The surface this nanobody covers is a mostly helical stretch of a stress-response A/B barrel domain-containing protein from Armatimonadota. It offers a patch of nonpolar side chains, bordered by an acidic aspartate and a basic lysine.

Target sequence: MFFHAVYFYPREDAQPGDAEALAEGCRTLASIPGLTFFSVGHAAGTPREVVDNSYAVALLTAFADTAGHDVYQDHPVHLAFIAANKHLWSRVQVYDSIVE

Starting nanobody: QVQLQESGGGLVQPGGSLRLSCAASGFTSSIAAMYWVRQAPGEGREWVSVISISGGSTYYADSVKGRFTIARDNVKNTLYLLMDSLKSDDTAVYYCAALERDRELDIYTDHWGQGTQVTVSS

A model of the two together, with the target as the first chain:
Amino acid sequence: MFFHAVYFYPREDAQPGDAEALAEGCRTLASIPGLTFFSVGHAAGTPREVVDNSYAVALLTAFADTAGHDVYQDHPVHLAFIAANKHLWSRVQVYDSIVE
Amino acid sequence: QVQLQESGGGLVQPGGSLRLSCAASGFTSSIAAMYWVRQAPGEGREWVSVISISGGSTYYADSVKGRFTIARDNVKNTLYLLMDSLKSDDTAVYYCAALERDRELDIYTDHWGQGTQVTVSS
């Protein structure tokens, strides 16, 4: 299983509602074929210093293999999401892992 | 350098049709998609439709689905937006864009045209 975890960080000029708009945009990705897991969430706010609570939205997805992830990356729904929402984040942090 | 130039905007009556064109040049293998965005006066930008470069697959905003058609002529490197059944709330400046992807850094960069005005009024 290929796990694709994306954490979107807010802009310095972020407005009230921007994180919700980004999360709603992320939910449109659920229709892309080949997903074996899909979730959209926010930082839990747990207090330990090793926990990064500064991201706005977490998009957690999984695929059967790398090929499923490659289809997702080029899918027109994913490209539409990027086009419509990339103004809502300053950067992303991506962790791709193989889960056996 | 990516260059995009729109044409075909104008004044139409409600229920009318219009075809926008976007002549493109300077594309690299990093261009993942072309798309249309519109901006009505006093509002933010709204994406309208996208076509992927690699497969020609299309996707539409709900507000235009069934009325607008995106198409690309790969030989002429021209993007089209065929707009049917136009309504007053389709009035906007329409921009053609090309989405460039840096796969190594997962960074997306837009290349924009100048925009073309579409006005739907009776």
């Amino acid at each position: 299983m290929f796990f694709h975890a994306v954490y979107f960080y807010p802009r310095e000029d972020a407005q009230p509602g921007d994180a919700e708009a980004l999360a709603e945009g992320c939910r449109t990705l659920a229709s892309i074929p080949g997903l074996t897991f899909f979730s959209v969430g926010h930082a839990a706010g747990t207090p330990r210093e090793v926990v990064d609570n500064s991201y706005a939205v977490a998009l957690l997805t999984a695929f059967a293999d790398t090929a499923g992830h490659d289809v997702y990356q080029d899918h027109p729904v994913h490209l539409a999401f990027i086009a419509a929402n990339k103004h809502l984040w300053s950067r992303v942090q991506v962790y791709d892992s193989i889960v056996e | 350098q990516v260059q995009l130039q729109e044409s075909g905007g104008g004044l139409v009556q409600p229920g009318g049709s219009l075809r926008l064109s976007c002549a493109a040049s300077g594309f690299t293998s990093s261009i993942a998609a072309m798309y249309w965005v519109r901006q009505a006066p006093g509002e933010g930008r709204e994406w309208v439709s996208v076509i992927s470069i690699s497969g020609g697959s299309t996707y539409y905003a709900d507000s235009v689905k069934g009325r607008f058609t995106i198409a690309r002529d790969n030989v002429k490197n021209t993007l089209y937006l065929l707009m049917d059944s136009l309504k007053s709330d389709d009035t906007a400046v329409y921009y053609c864009a090309a989405l460039e992807r840096d796969r190594e850094l997962d960074i997306y960069t837009d290349h924009w045209g100048q925009g073309t005005q579409v006005t739907v009024s009776s």

All structures and outcomes here are computed predictions, and real binding may differ. Numbering is sequential along each chain, with no antibody scheme: residues named between 70 and 94 are the target's, and all others are the binder's.

At the start, the binder's CDR1 loop meets target Leu79 and Ala83, CDR2 covers Pro76, Val77 and Ala80, and CDR3 reaches Gln73, Asp74, Ile82 and Lys86.

## Round 1: Position 33

Suppose p.Ala33Gly is introduced: what happens to binding? Probably little, the prediction says. Alanine's methyl group rests against target Leu79, which glycine only grazes, so that contact seems dispensable. The starting design stays.

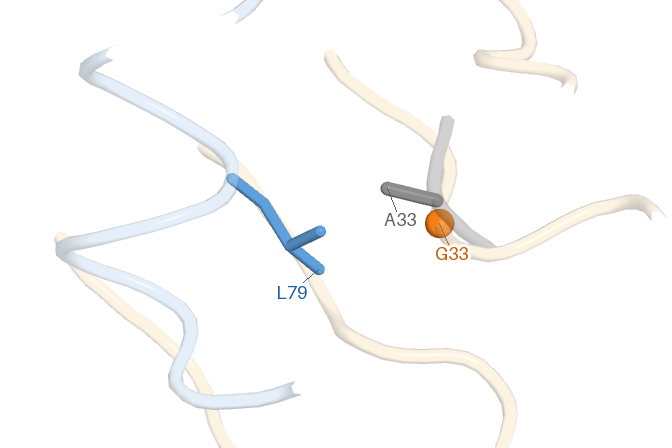
The p.Ala33Gly replacement beside Leu79, with the old side chain gray, the new one orange and target residues blue. Throughout, dashed lines are the polar contacts of just the one model drawn; the text follows the consensus of the predictions, so the two can differ.

## Round 2: Positions 57, 103 and 108

Is p.Ser57Leu + p.Arg103Glu + p.Tyr108Ile an improvement? No, it is a predicted step backward. The original residues meet target Pro76, Asp74 and Ile82, respectively, but the variant cannot be placed reliably. Glutamate might repel Asp74, though no replacement can be blamed individually.

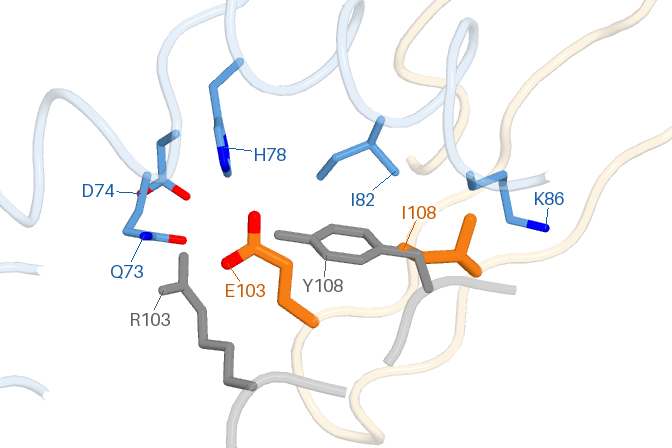
The p.Tyr108Ile and p.Arg103Glu replacements with target Asp74, Ile82 and Lys86.

## Round 3: Position 103

Does p.Arg103Pro make a tighter or a looser binder? Neither: predicted affinity is about the same, and the change is set aside. The salt bridge from Arg103 to target Asp74 disappears, as does binder Trp47's contact with Ala84, apparently at little cost.

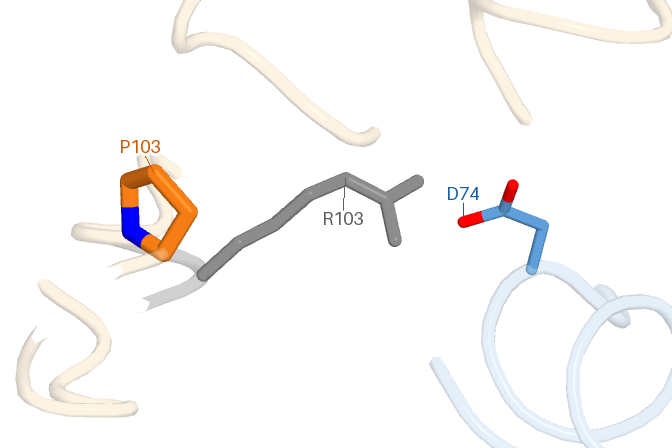
The p.Arg103Pro replacement with target Asp74.

## Round 4: Position 33

If we introduce p.Ala33Ser, does binding go down? Yes, it is predicted to drop sharply, and no dependable pose emerges. Since glycine is tolerated here, the likely trouble is adding a polar hydroxyl beside the target's nonpolar Leu79.

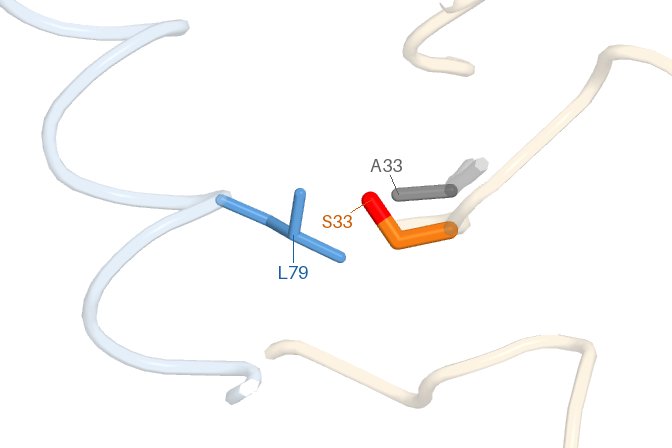
The p.Ala33Ser replacement with target Leu79.

## Round 5: Positions 32, 59 and 106

Does p.Ala32Met + p.Tyr59Leu + p.Asp106His bind more or less strongly? About equally in the model, so it is not kept. Leucine preserves tyrosine's contacts with target Pro76 and Val77, suggesting that a ring is optional there. Positions 32 and 106 remain peripheral, and binder Arg103 loses its salt bridge.

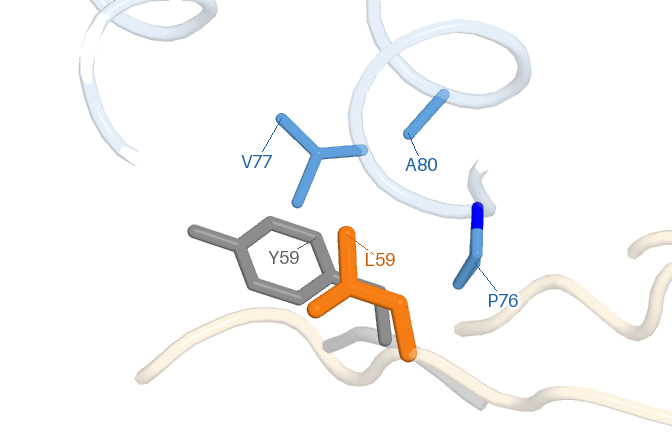
The p.Tyr59Leu replacement with target Pro76, Val77 and Ala80.

## Round 6: Position 108

Does p.Tyr108Leu damage binding? It does: predicted binding suffers. Tyrosine lies against target Ile82, whereas the leucine variant has no trustworthy placement. Being hydrophobic is apparently not enough, and the broad ring may matter.

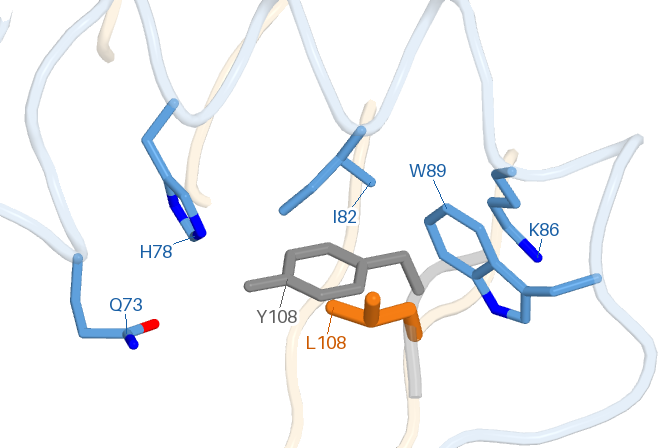
The p.Tyr108Leu replacement with target His78, Ile82 and Lys86.

## Round 7: Positions 59, 106 and 108

What would p.Tyr59Phe + p.Asp106Asn + p.Tyr108Ser do to binding? It is expected to weaken. The pose is too uncertain to read new contacts from. Losing the ring against target Ile82 would fit round 6, but the other replacements could contribute.

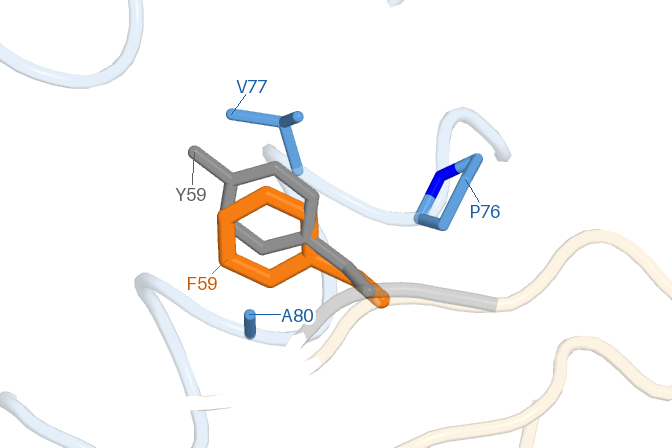
The p.Tyr59Phe replacement with target Pro76, Val77 and Ala80.

## Round 8: Positions 32, 33 and 101

Is p.Ala32Trp + p.Ala33Phe + p.Arg101His an improvement on the best design so far? No, it is computed to be on par and is not kept. The binder shifts, both new CDR1 rings settle against target Leu79 and Ile82, and Trp32 hydrogen-bonds to Asp74.

Meanwhile, CDR3 gives up its hydrogen bond to Gln73, its salt bridges to Asp74 and its hold on Ile82. The gains and losses may cancel.

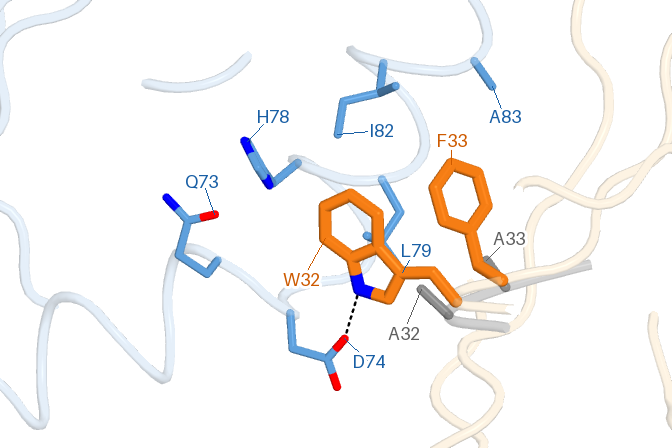
The p.Ala32Trp and p.Ala33Phe replacements with target Asp74, Leu79 and Ile82.

## Round 9: Positions 33, 52 and 103

Is p.Ala33Ser + p.Ser52Tyr + p.Arg103Pro tighter or looser? Far looser, by prediction, with no reliable pose. Ser33 alone could account for this, given round 4. Tyr52 may also crowd target Asp74 and Leu79, which the original serine only brushes.

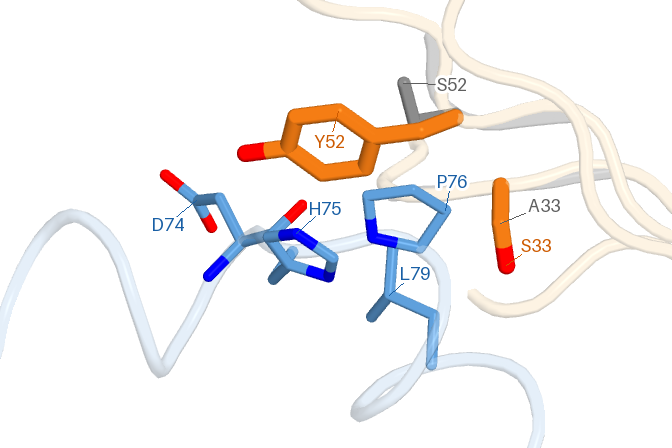
The p.Ser52Tyr and p.Ala33Ser replacements, laid onto the earlier design's pose, with target Asp74, Pro76 and Leu79.

## Round 10: Positions 33, 35 and 101

Does binding fall with p.Ala33Tyr + p.Tyr35Thr + p.Arg101Tyr? Yes, modelled binding falls steeply. The original residues engage target Leu79, Ala83, Gln73 and Asp74, so both nonpolar and polar contacts are at stake. With the variant's placement uncertain, the causes cannot be separated.

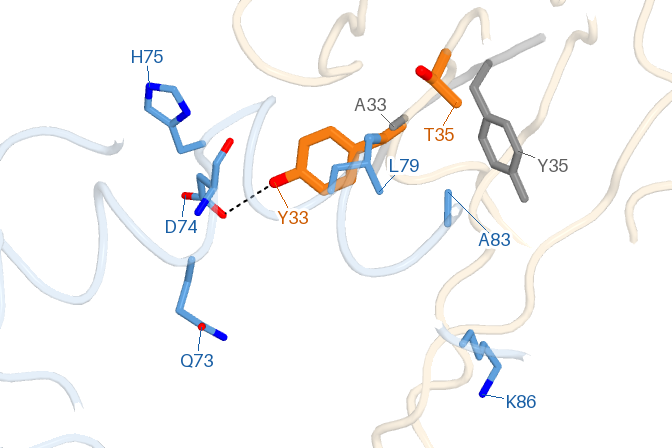
The p.Ala33Tyr and p.Tyr35Thr replacements with target Asp74, Leu79 and Ala83.

## Round 11: Position 54

Does p.Ser54Lys bind more or less strongly? About equally, according to the model. Serine barely reaches target Asp74, while lysine forms a salt bridge with it. The cost of shedding water from the charges may offset their attraction. The starting design remains the best so far.

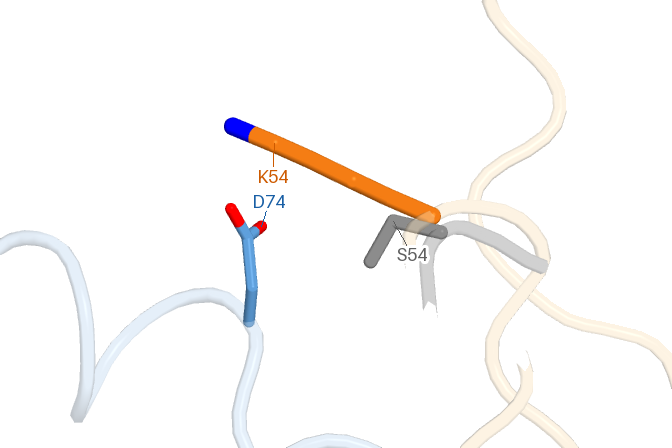
The p.Ser54Lys replacement with target Asp74.

## Round 12: Positions 33, 55 and 104

Does p.Ala33Gly + p.Gly55Asp + p.Glu104Ala harm binding? No, predicted binding improves, and all three replacements carry forward. Gly33 only skims target Leu79, and positions 55 and 104 make no consistent contact before or after, so their own contacts do not explain the gain.

Elsewhere, binder Ser52 gains a hydrogen bond to the backbone of Asp74 and Ser54 settles against that residue, while Trp47 loses Ala84. A subtle reseating of CDR2 may be responsible.

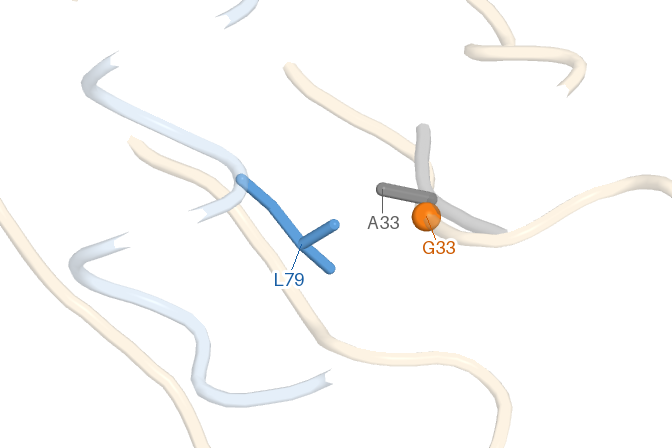
The p.Ala33Gly replacement with target Leu79.

## Round 13: Positions 32, 58 and 108

Suppose we add p.Ala32Tyr + p.Thr58Leu + p.Tyr108Trp: what happens? Binding is predicted to weaken. Positions 32 and 58 stay marginal, while tryptophan spreads beyond target Ile82 to His78, Leu79 and Lys86. However, binder Arg101 loses its salt bridge to Asp74, and Ser54 loses its contact there too. Those losses may outweigh the wider coverage.

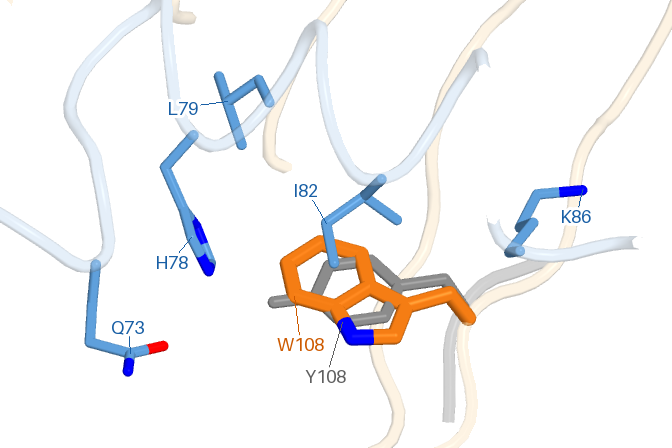
The p.Tyr108Trp replacement with target His78, Leu79, Ile82 and Lys86.

## Round 14: Position 57

Is p.Ser57Gly an improvement on the best design so far? Yes, a predicted improvement, and it is kept. Serine sits against target Pro76, which glycine hardly reaches, so added contact is not the explanation. Glycine's flexible backbone may let the loop sit more comfortably.

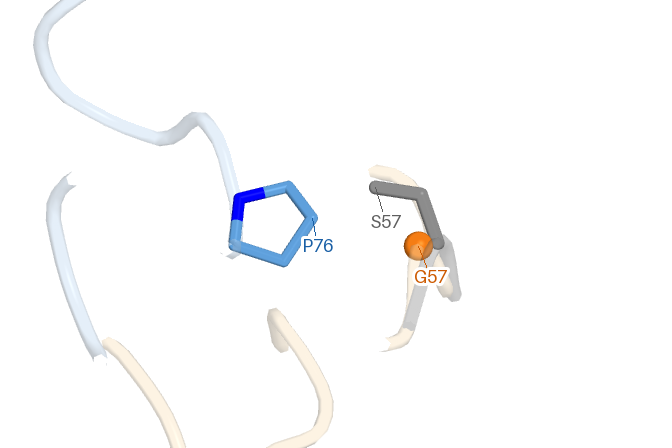
The p.Ser57Gly replacement with target Pro76.

## Round 15: Position 52

Does p.Ser52Glu make a tighter or a looser binder? Much looser in the model. Glutamate gives up serine's hydrogen bond to the backbone of target Asp74 and lies against Leu79 instead. Binder Ser54 loses contact with Asp74, and Leu99 with Leu79. A longer, negative side chain probably fits poorly between an acid and a leucine.

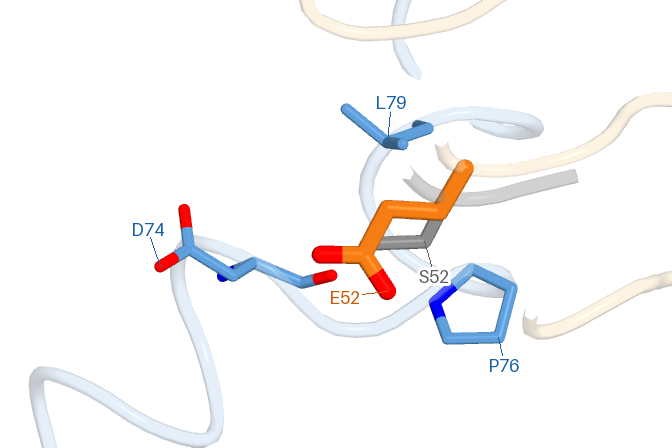
The p.Ser52Glu replacement with target Asp74, Pro76 and Leu79.

## Round 16: Positions 54, 55 and 103

If we introduce p.Ser54Arg + p.Asp55Leu + p.Arg103Pro, does binding go down? No, it is predicted to go up, and the set carries forward. Arg54 keeps serine's contact with target Asp74 and adds a salt bridge, as position 103 loses its own. Leu55 nestles against Val71 and Asp74, where aspartate made only glancing contact with the target.

Proline at 103 and a positive charge at 54 were each neutral earlier. That hints at a role for Leu55, though it is never tested alone.

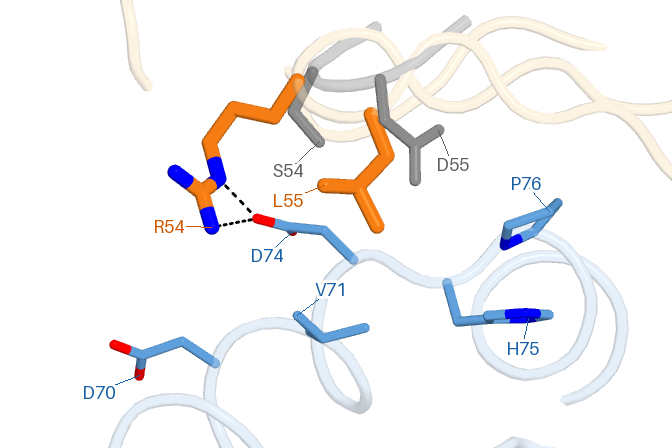
The p.Ser54Arg and p.Asp55Leu replacements with target Asp70, Val71 and Asp74.

## Round 17: Position 54

Does p.Arg54Lys bind more or less strongly? About equally, by prediction, so arginine stays. Lysine still leans on target Asp74 but lacks the salt bridge, again suggesting that a bridge from this position adds little.

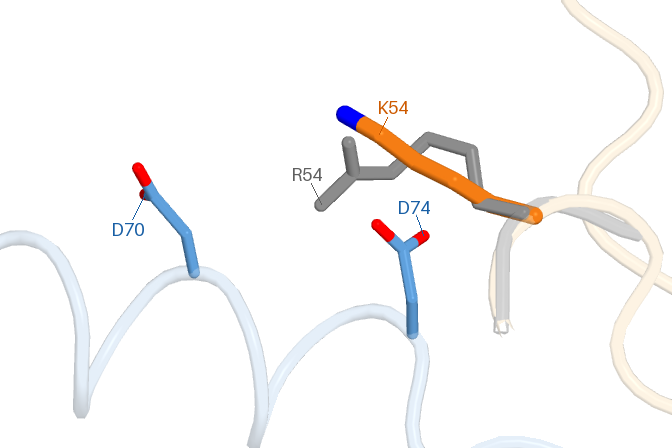
The p.Arg54Lys replacement with target Asp70 and Asp74.

## What this target wants

The best design overall comes from round 16 and is predicted to bind far better than the start, with a confidently modelled interface. It carries p.Ala33Gly + p.Ser54Arg + p.Gly55Leu + p.Ser57Gly + p.Arg103Pro + p.Glu104Ala.

Final sequence: QVQLQESGGGLVQPGGSLRLSCAASGFTSSIAGMYWVRQAPGEGREWVSVISIRLGGTYYADSVKGRFTIARDNVKNTLYLLMDSLKSDDTAVYYCAALERDPALDIYTDHWGQGTQVTVSS

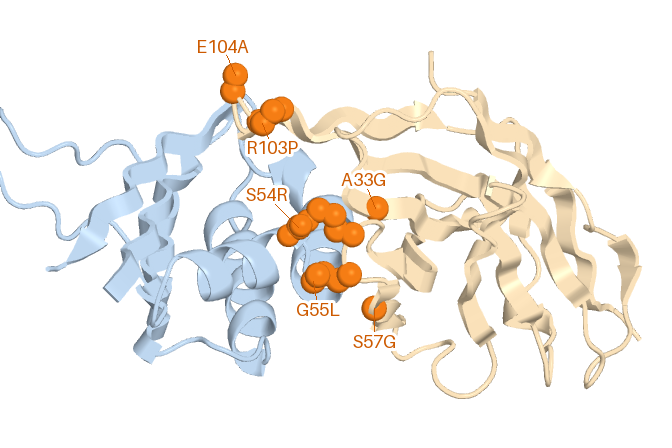
The final complex, with the target pale blue, the binder pale orange and side chains that differ from the start as orange spheres.

The predictions favor aromatic and aliphatic side chains over the target's nonpolar patch. Binder Val50 and Tyr59 cover Pro76 and Ala80, Trp47 meets Ala80 and Ala84, Tyr35 meets Ala83, and Leu99 and Tyr108 cover Ile82. At the edge, Asp110 pairs with target Lys86.

Around target Asp74, they favor a small hydrogen-bonding serine at 52 and an arginine at 101, which also holds the backbone of Gln73. Arginine or lysine serves at 54, alongside a nonpolar leucine at 55. Glycine is favored at 57 and tolerated at 33, and position 103 needs no charge.

The predictions argue against serine at 33, glutamate at 52 and leucine at 108, each unfavorable alone. More tentatively, they discourage any hydroxyl at 33, bulk at 52 or departure from Tyr108, since every variant with one of those features fares worse.